# A nanobody on the helical face of a Tumebacillus repeat protein

The surface covered by this nanobody is built mostly from helices, with nonpolar side chains lying among acidic and basic ones. It belongs to a tetratrico peptide repeat group 5 domain-containing protein from Tumebacillus, and the sequence used may be a single domain of it.

Target: MLSTTYHFLFDVEPALVCAHPDLDGLHCLAERLYQKGKLQQAEQLFLQALAHPELDVHTETKVSVLEHLGLIATRNKLYEDAVQYFELALQAIDQA

Starting nanobody: EVQLVESGGGLVQAGGSLRLSCVASGIGANLFYAAWYRQPPGNERDWVATIVSRFTEYADSVKGRFTVSRDNAKNTLYLQMNSLEPEDTATYYCWDEKNRIWGQGTLVTVSS

A model of the two together, with the target as the first chain:
Amino acid sequence: MLSTTYHFLFDVEPALVCAHPDLDGLHCLAERLYQKGKLQQAEQLFLQALAHPELDVHTETKVSVLEHLGLIATRNKLYEDAVQYFELALQAIDQA
Amino acid sequence: EVQLVESGGGLVQAGGSLRLSCVASGIGANLFYAAWYRQPPGNERDWVATIVSRFTEYADSVKGRFTVSRDNAKNTLYLQMNSLEPEDTATYYCWDEKNRIWGQGTLVTVSS
Repeated sequence: MLSTTYHFLFDVEPALVCAHPDLDGLHCLAERLYQKGKLQQAEQLFLQALAHPELDVHTETKVSVLEHLGLIATRNKLYEDAVQYFELALQAIDQA
Repeated sequence: EVQLVESGGGLVQAGGSLRLSCVASGIGANLFYAAWYRQPPGNERDWVATIVSRFTEYADSVKGRFTVSRDNAKNTLYLQMNSLEPEDTATYYCWDEKNRIWGQGTLVTVSS
């Protein structure tokens, strides 16, 4: 069942919302927004995914979230923030 | 420790192409998370392109003209620069995100 909260908050068509509103759903929607160039909205969802209590047991998702946050920061010329995100992604890769 | 050496810069006519290389060497050297930056004369260093794992992103000013790539076996990062414009004149730097080190840079001059 599609989440009405995601439709309303992020101005996306109901058919385009990812099927799972949990961690995988946040990640999926954030990636779709990123690919559409809606970087501010994507960043908000990636930050929610980063704070998600189950993120640490989903290493591939954690790495993807941190990589995208780093890329968003780079595009915004926030280079120190980008370096910190990329460092966390590399640490997650090394620990897996 | 890890060192980065850029090469391939030079003088080129507007509309031309150049391919830059950045070779990483030293213990633990790799370019898994790496980027190209450039510093035009008298200006700040500005982002050009990033490669993180297999994902690439580009500054808007170079998108469609520049391509970043990596050869893991050679620890080498490349920047293919096509349709060069005088505004692309800069010293180009390789950046290793993991080790937080810069190369010495390679100068690209694009004449009109």

All structures and binding changes here come from computation, not from the lab. Residues are numbered sequentially along each chain, without an antibody numbering scheme.

At the outset, the binder's three recognition loops (CDR1, CDR2 and CDR3) and part of its framework all meet the target. Each step makes one or more swaps in the template, meaning the best design so far, and is judged against it.

## Step 1: Arg100→Asn

With Arg100→Asn in CDR3, predicted affinity falls below the template's. The arginine forms a salt bridge with target Glu87, whereas the shorter, neutral asparagine finds no steady partner. Small rearrangements follow elsewhere, but the lost charge pair is the likeliest cause. The template stays.

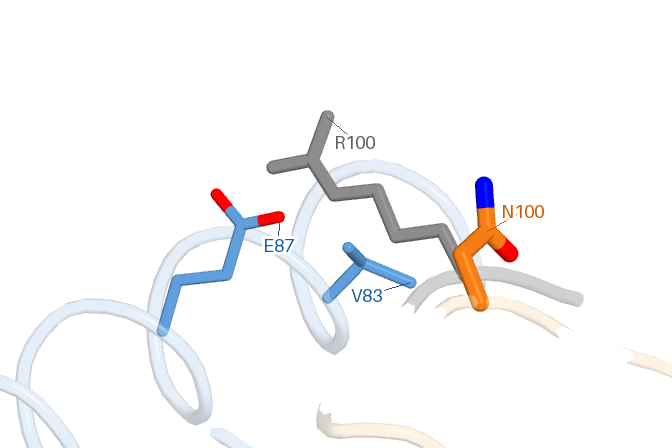
Arg100→Asn near target Val83 and Glu87, with the old side chain gray, the new one orange and target residues blue. The close-ups each come from a single predicted structure, whose polar contacts are dashed; the discussion ignores those that don't recur across predictions.

## Step 2: Ser53→Tyr

In the Ser53→Tyr variant, the modelled bond with the target is far weaker. Serine, in CDR2, only grazes target Glu67, and with tyrosine the binder has no reliable placement. A ring may be too bulky for this spot, so serine is kept.

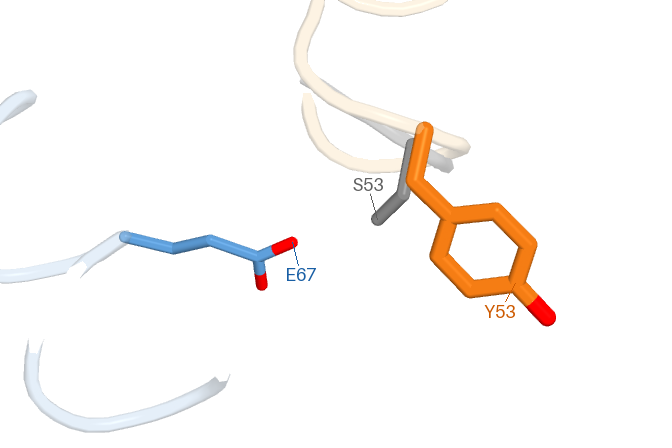
Ser53→Tyr beside target Glu67, overlaid on the template's pose.

## Step 3: Ser53→Trp

The swap Ser53→Trp greatly loosens the binder's predicted hold. An even larger ring replaces the serine beside target Glu67, and again no dependable pose emerges. The two results suggest that a light contact need not mean spare room. The template is unchanged.

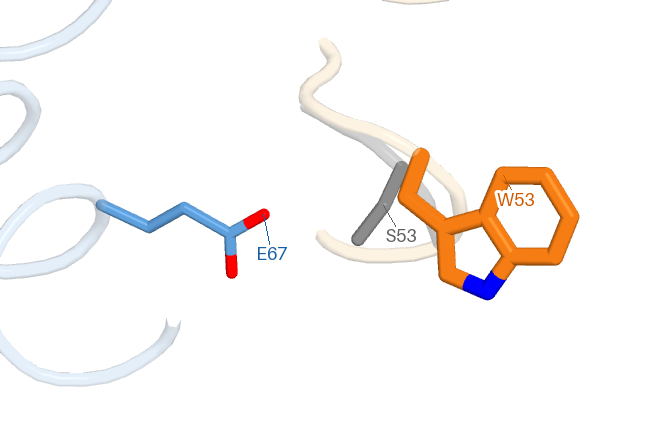
Ser53→Trp and target Glu67, shown in the template's pose.

## Step 4: Tyr33→Phe

With Tyr33→Phe in CDR1, the target is expected to be engaged far worse. Tyrosine lies against target Glu67, Phe86, Ala89 and Leu90, and hydrogen-bonds to Glu67. Phenylalanine lacks only the hydroxyl, yet the complex can no longer be placed with confidence. That hydrogen bond probably helps fix the ring in position, and tyrosine remains.

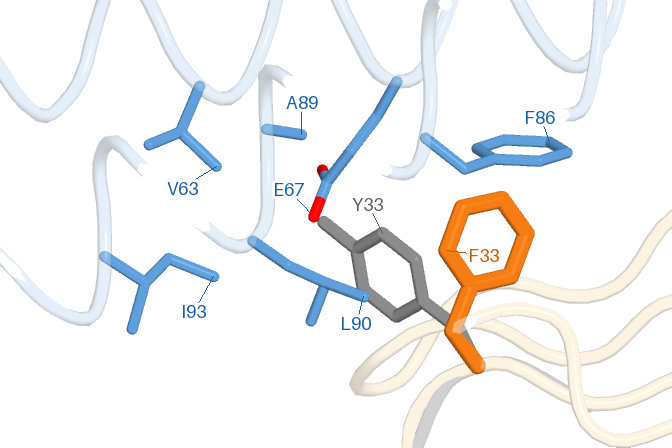
Tyr33→Phe on the template's pose, among target Glu67, Phe86, Ala89 and Leu90.

## Step 5: Glu97→Leu

For Glu97→Leu in CDR3, the computed verdict is an impaired binder. Leucine rests on target Phe86 just as glutamate does, while binder Trp47 loses a backbone hydrogen bond to target Tyr79. A nonpolar side chain might seem the better neighbor for phenylalanine, and the local contacts do not explain the decline. The swap is dropped.

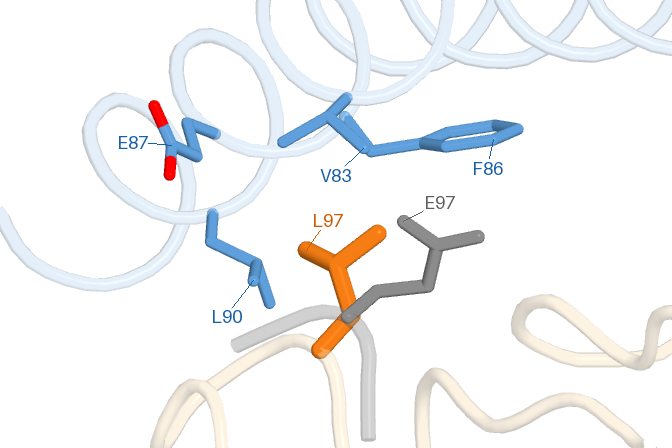
Glu97→Leu with target Val83, Phe86, Glu87 and Leu90.

## Step 6: Arg100→Lys

Arg100→Lys improves predicted affinity over the template. Lysine preserves this CDR3 position's salt bridge to target Glu87 and also packs against that residue. Set beside the asparagine result, this suggests that the positive charge matters and that lysine's slimmer chain delivers it with a closer fit. Lys100 enters the template.

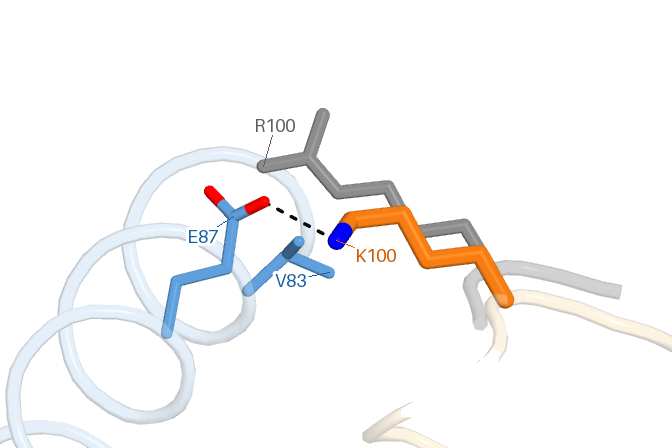
Arg100→Lys next to target Val83 and Glu87.

## Step 7: Tyr33→Leu, Val52→Trp, Glu57→Gln, Glu97→Ser

In the variant with Tyr33→Leu, Val52→Trp, Glu57→Gln and Glu97→Ser, predicted binding is much weaker, and no trustworthy pose is found. In the template's CDR2, Val52 nestles against target Glu67, Leu71 and Phe86, where tryptophan may not fit. Glu57 forms a salt bridge with target Arg75 that glutamine cannot make. The Tyr33 ring and the Glu97 side chain on target Phe86 go too, so no single swap can be blamed. None is kept.

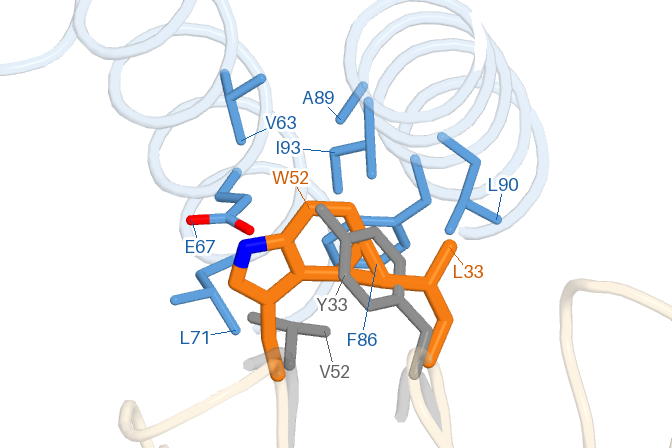
Tyr33→Leu and Val52→Trp on the template's pose, with target Glu67, Leu71, Phe86 and Leu90.

## Step 8: Tyr33→Val

Tyr33→Val leaves a far looser computed hold on the target. The binder adopts a different pose, with valine against target Tyr79 and away from tyrosine's site between Glu67 and Leu90. A short, branched side chain apparently cannot anchor CDR1 there. Tyrosine stays.

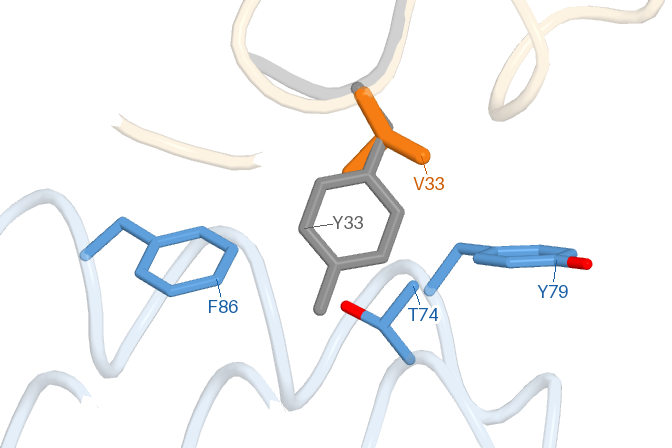
Tyr33→Val with target Thr74, Tyr79 and Phe86, the template overlaid on the variant's pose.

## Step 9: Phe55→Met

With Phe55→Met in CDR2, the target is predicted to be engaged better. Both side chains lie against target Glu67, His68 and Leu71, so the contacts alone do not account for the gain. Flexible methionine may follow the helix surface more easily than a rigid ring does. Met55 is carried forward.

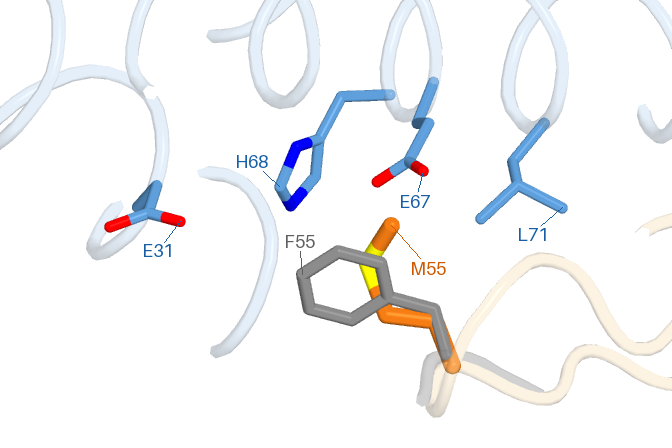
Phe55→Met alongside target Glu31, Glu67, His68 and Leu71.

## Step 10: Tyr33→Leu, Val52→Arg, Glu57→Lys, Tyr58→Arg

The verdict on Tyr33→Leu, Val52→Arg, Glu57→Lys and Tyr58→Arg is a severely impaired binder in the prediction, without a credible pose. In CDR2, Glu57 pairs with target Arg75 and Tyr58 brushes it, so positive charges at these positions could be repelled. Arg52 brings a charge to valine's nonpolar site on target Leu71 and Phe86, and Tyr33 is lost as well. These effects cannot be separated, and the template stands.

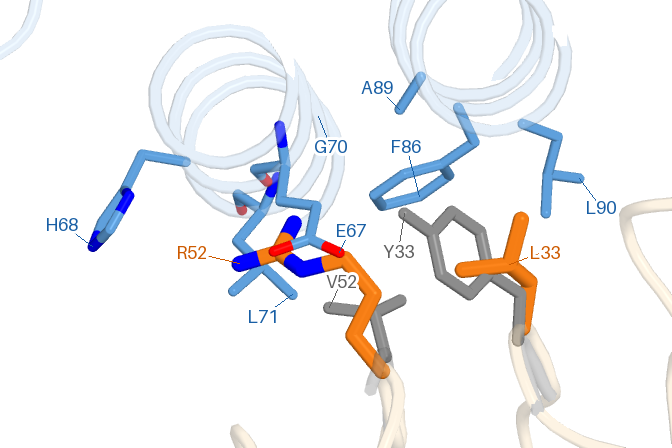
Tyr33→Leu and Val52→Arg in the template's pose, near target Glu67, Leu71, Phe86 and Leu90.

## Step 11: Glu57→Val

Glu57→Val diminishes predicted affinity. This CDR2 glutamate hydrogen-bonds to target Tyr34, lies against Tyr34 and Leu71, and pairs with Arg75. Valine ends up on target Ala51 as the binder shifts. The framework also loses contacts, binder Tyr37 with target Tyr79 and binder Asp46 with target Lys77. Glutamate's polar links seem to keep the wider interface in register, and it is retained.

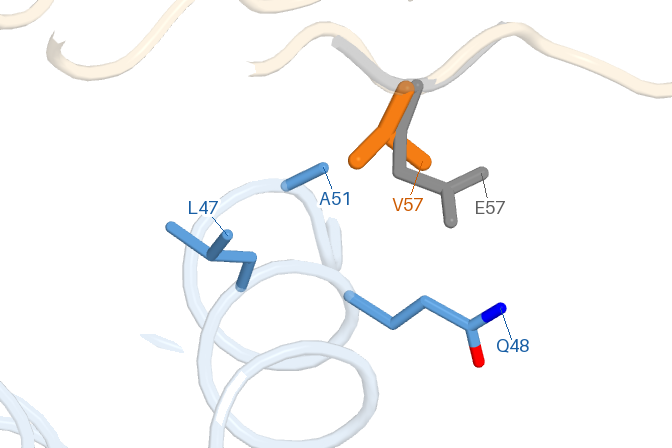
Glu57→Val with target Leu47, Gln48 and Ala51, the template overlaid on the variant's pose.

## Step 12: Thr50→Ala, Ser53→Gly, Glu97→Tyr, Lys98→Arg

In the variant combining Thr50→Ala, Ser53→Gly, Glu97→Tyr and Lys98→Arg, the modelled bond is stronger than the template's. In CDR3, Tyr97 covers target Val83 as well as Phe86. Arg98 keeps lysine's contact with target Leu90 and adds a salt bridge to Asp94.

The CDR2 swaps both remove bulk. Ala50 eases away from target Leu71, and Gly53 skims target Glu67 as serine did. Binder Tyr33 now reaches target Ile93, while Met55 loses touch with Glu67. The broader CDR3 contact is a plausible source of the gain, but no swap is tested alone. All four join the template.

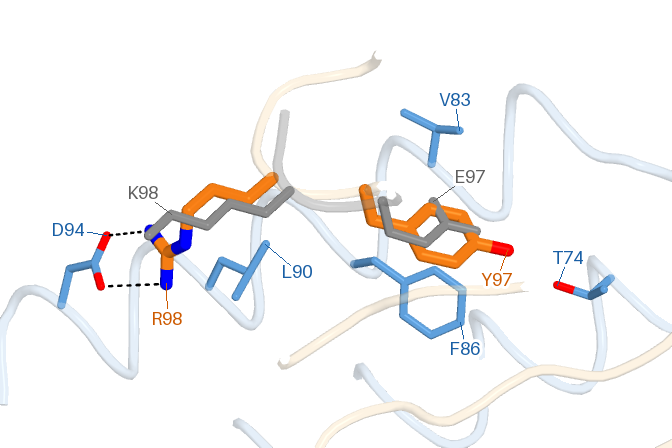
Glu97→Tyr and Lys98→Arg facing target Val83, Phe86, Leu90 and Asp94.

## Step 13: Gly53→Ser, Met55→Phe, Tyr97→Glu, Arg98→Lys

Together, Gly53→Ser, Met55→Phe, Tyr97→Glu and Arg98→Lys make the predicted hold much looser. Each restores a starting residue. Position 97 gives up target Val83, position 98 loses its salt bridge to Asp94, and position 55 lets go of Leu71. Ser53 still only skirts target Glu67. The result supports the template's residues as a group without ranking them, and they all stay.

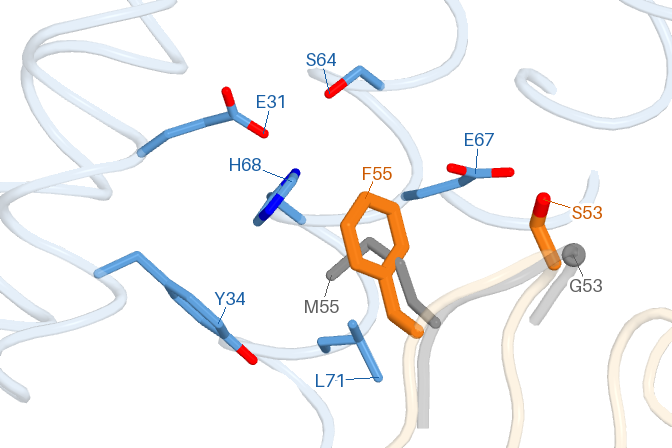
Met55→Phe and Gly53→Ser near target Ser64, Glu67, His68 and Leu71.

## Step 14: Tyr97→Arg

With Tyr97→Arg in place, computed engagement is far worse. Tyrosine sits on target Val83 and Phe86, but the arginine variant docks differently. The new side chain hydrogen-bonds to the backbone of target Leu50, Ala51 and His52 and pairs with Asp56. Arginine probably suits the original nonpolar patch poorly, and polar contacts elsewhere do not compensate. Tyr97 is kept.

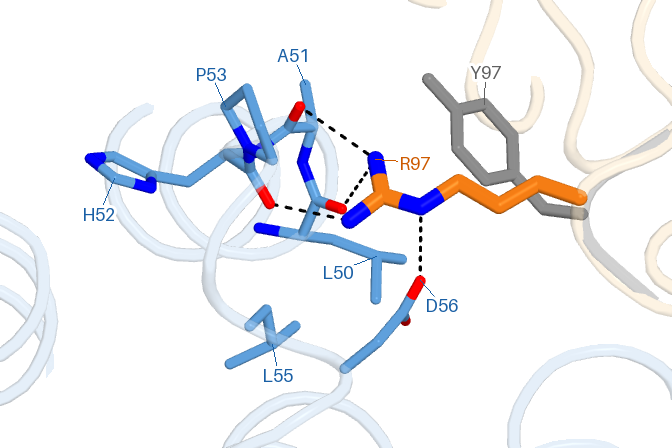
Tyr97→Arg with target Leu50, Ala51, His52 and Asp56, the template overlaid on the variant's pose.

## Step 15: Tyr33→Asn

For Tyr33→Asn, the predicted verdict is a greatly impaired binder. Asparagine makes only glancing contact with target Leu90, giving up the hydrogen bond to Glu67 and the packing that extends from Phe86 to Ile93. Taken with phenylalanine and valine, this implies that the site needs both a ring and a polar tip. The template is unchanged.

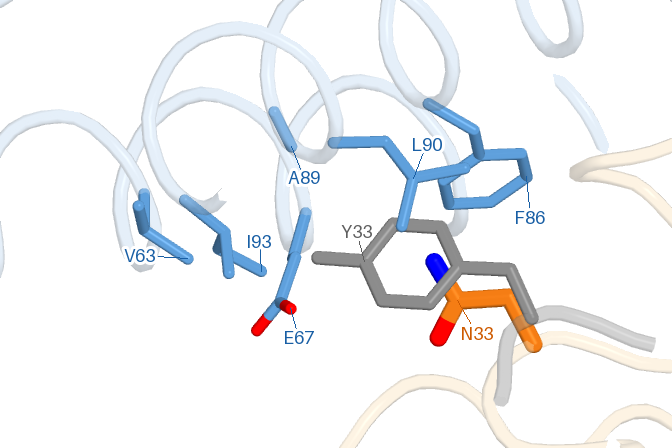
Tyr33→Asn amid target Glu67, Phe86, Ala89, Leu90 and Ile93.

## Step 16: Phe32→Trp, Tyr33→Glu, Tyr97→Pro, Arg98→Tyr

With Phe32→Trp, Tyr33→Glu, Tyr97→Pro and Arg98→Tyr, predicted affinity drops sharply and the pose becomes uncertain. Phe32 in CDR1 has only marginal contact with target Ile93, but the other swaps alter close contacts. Glu33 would bring a like charge toward target Glu67, Pro97 removes the aromatic cover on Val83 and Phe86, and Tyr98 cannot form a salt bridge with Asp94. Any of these could contribute, and the set is discarded.

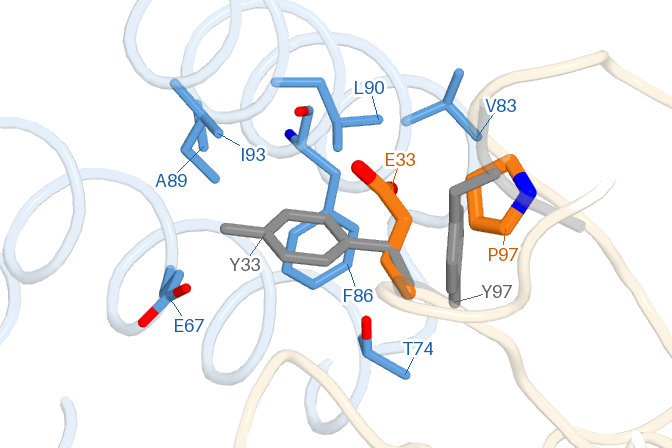
Tyr33→Glu and Tyr97→Pro on the template's pose, with target Glu67, Val83, Phe86 and Leu90.

## Step 17: Tyr33→Leu, Ala50→Thr, Glu57→Asp, Tyr97→Glu

In the variant with Tyr33→Leu, Ala50→Thr, Glu57→Asp and Tyr97→Glu, the bond is expected to be far weaker, although much of the interface survives. Asp57 keeps the links to target Tyr34 and Arg75, Thr50 rests on Leu71, and Glu97 touches Val83 and Phe86. Leu33 reaches target Phe86 and Leu90 but loses Glu67, Ala89 and Ile93. Earlier steps make that swap the leading suspect, though it is not isolated here. None of the swaps is adopted.

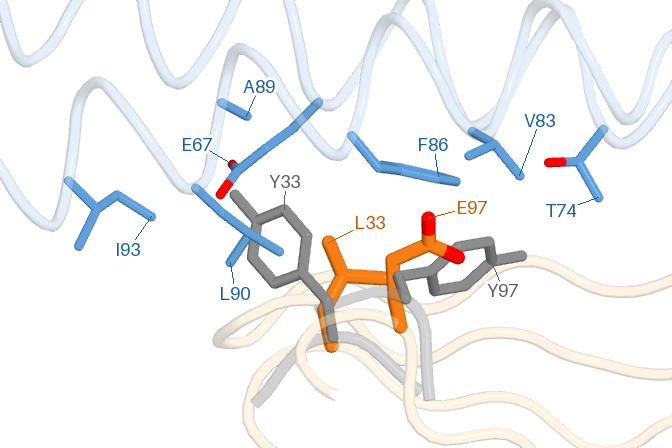
Tyr33→Leu and Tyr97→Glu with target Glu67, Val83, Phe86 and Leu90.

## Step 18: Leu31→Met, Tyr33→Leu, Met55→Tyr, Lys100→Glu

Leu31→Met, Tyr33→Leu, Met55→Tyr and Lys100→Glu greatly loosen the modelled hold, leaving no well-defined pose. Leu31 in CDR1 has no lasting target contact to lose. However, Tyr33 is gone again, a ring replaces methionine on target His68 and Leu71, and Glu100 would face target Glu87 with the same charge. Their shares in the loss are unknown, and the template is retained.

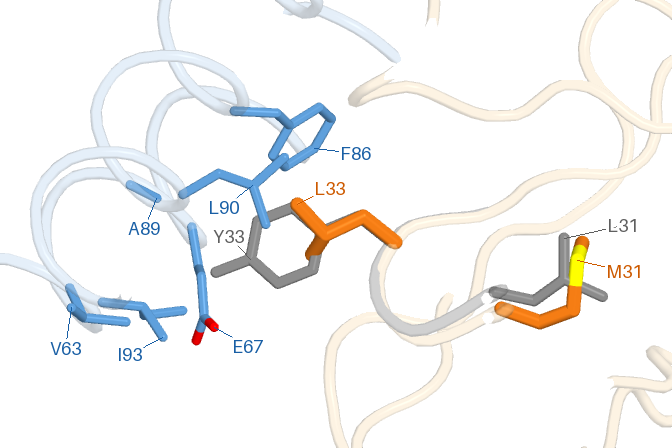
Tyr33→Leu and Leu31→Met in the template's pose, near target Glu67, Phe86, Leu90 and Ile93.

## The resulting design

The best design overall is the one from step 12. It differs from the start by Thr50→Ala, Ser53→Gly, Phe55→Met, Glu97→Tyr, Lys98→Arg and Arg100→Lys. It is predicted to bind far better than the starting nanobody, and its interface is modelled with confidence.

Final nanobody: EVQLVESGGGLVQAGGSLRLSCVASGIGANLFYAAWYRQPPGNERDWVAAIVGRMTEYADSVKGRFTVSRDNAKNTLYLQMNSLEPEDTATYYCWDYRNKIWGQGTLVTVSS

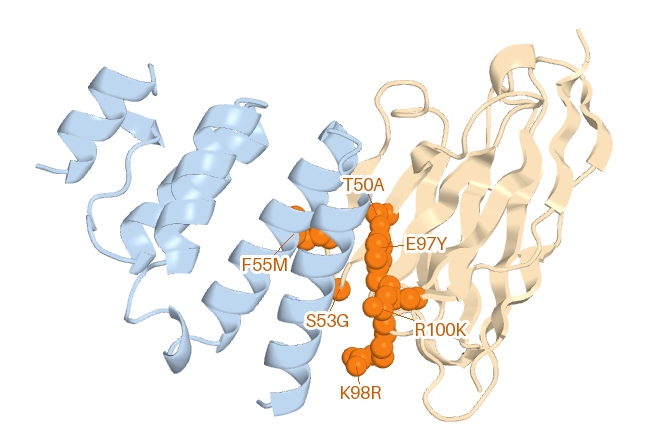
The whole final complex, with the target pale blue, the binder pale orange and side chains that differ from the start as orange spheres.

## What this target wants from a binder

Above all, the predictions favor tyrosine at binder position 33, with a hydrogen bond to target Glu67 and its ring against Phe86, Ala89, Leu90 and Ile93. Around it they favor close packing, with Val52 on target Leu71 and Phe86, flexible Met55 on His68 and Leu71, and Tyr97 on Val83 and Phe86.

They also favor matched charges. Binder Glu57 pairs with target Arg75 and hydrogen-bonds to Tyr34, Lys100 pairs with Glu87, and Arg98 with Asp94. Tyr97 and Arg98, like the small Ala50 and Gly53, are supported only in combination.

The framework contributes too, though no step tests it. Binder Tyr37 and Trp47 lie against target Tyr79, while binder Asp46 and Asp60 pair with target Lys77 and Arg75, respectively.

The predictions argue against replacing binder Tyr33, even with phenylalanine, against large rings at 53, against leucine or arginine at 97, and against trading the charges at 57 and 100 for short neutral side chains.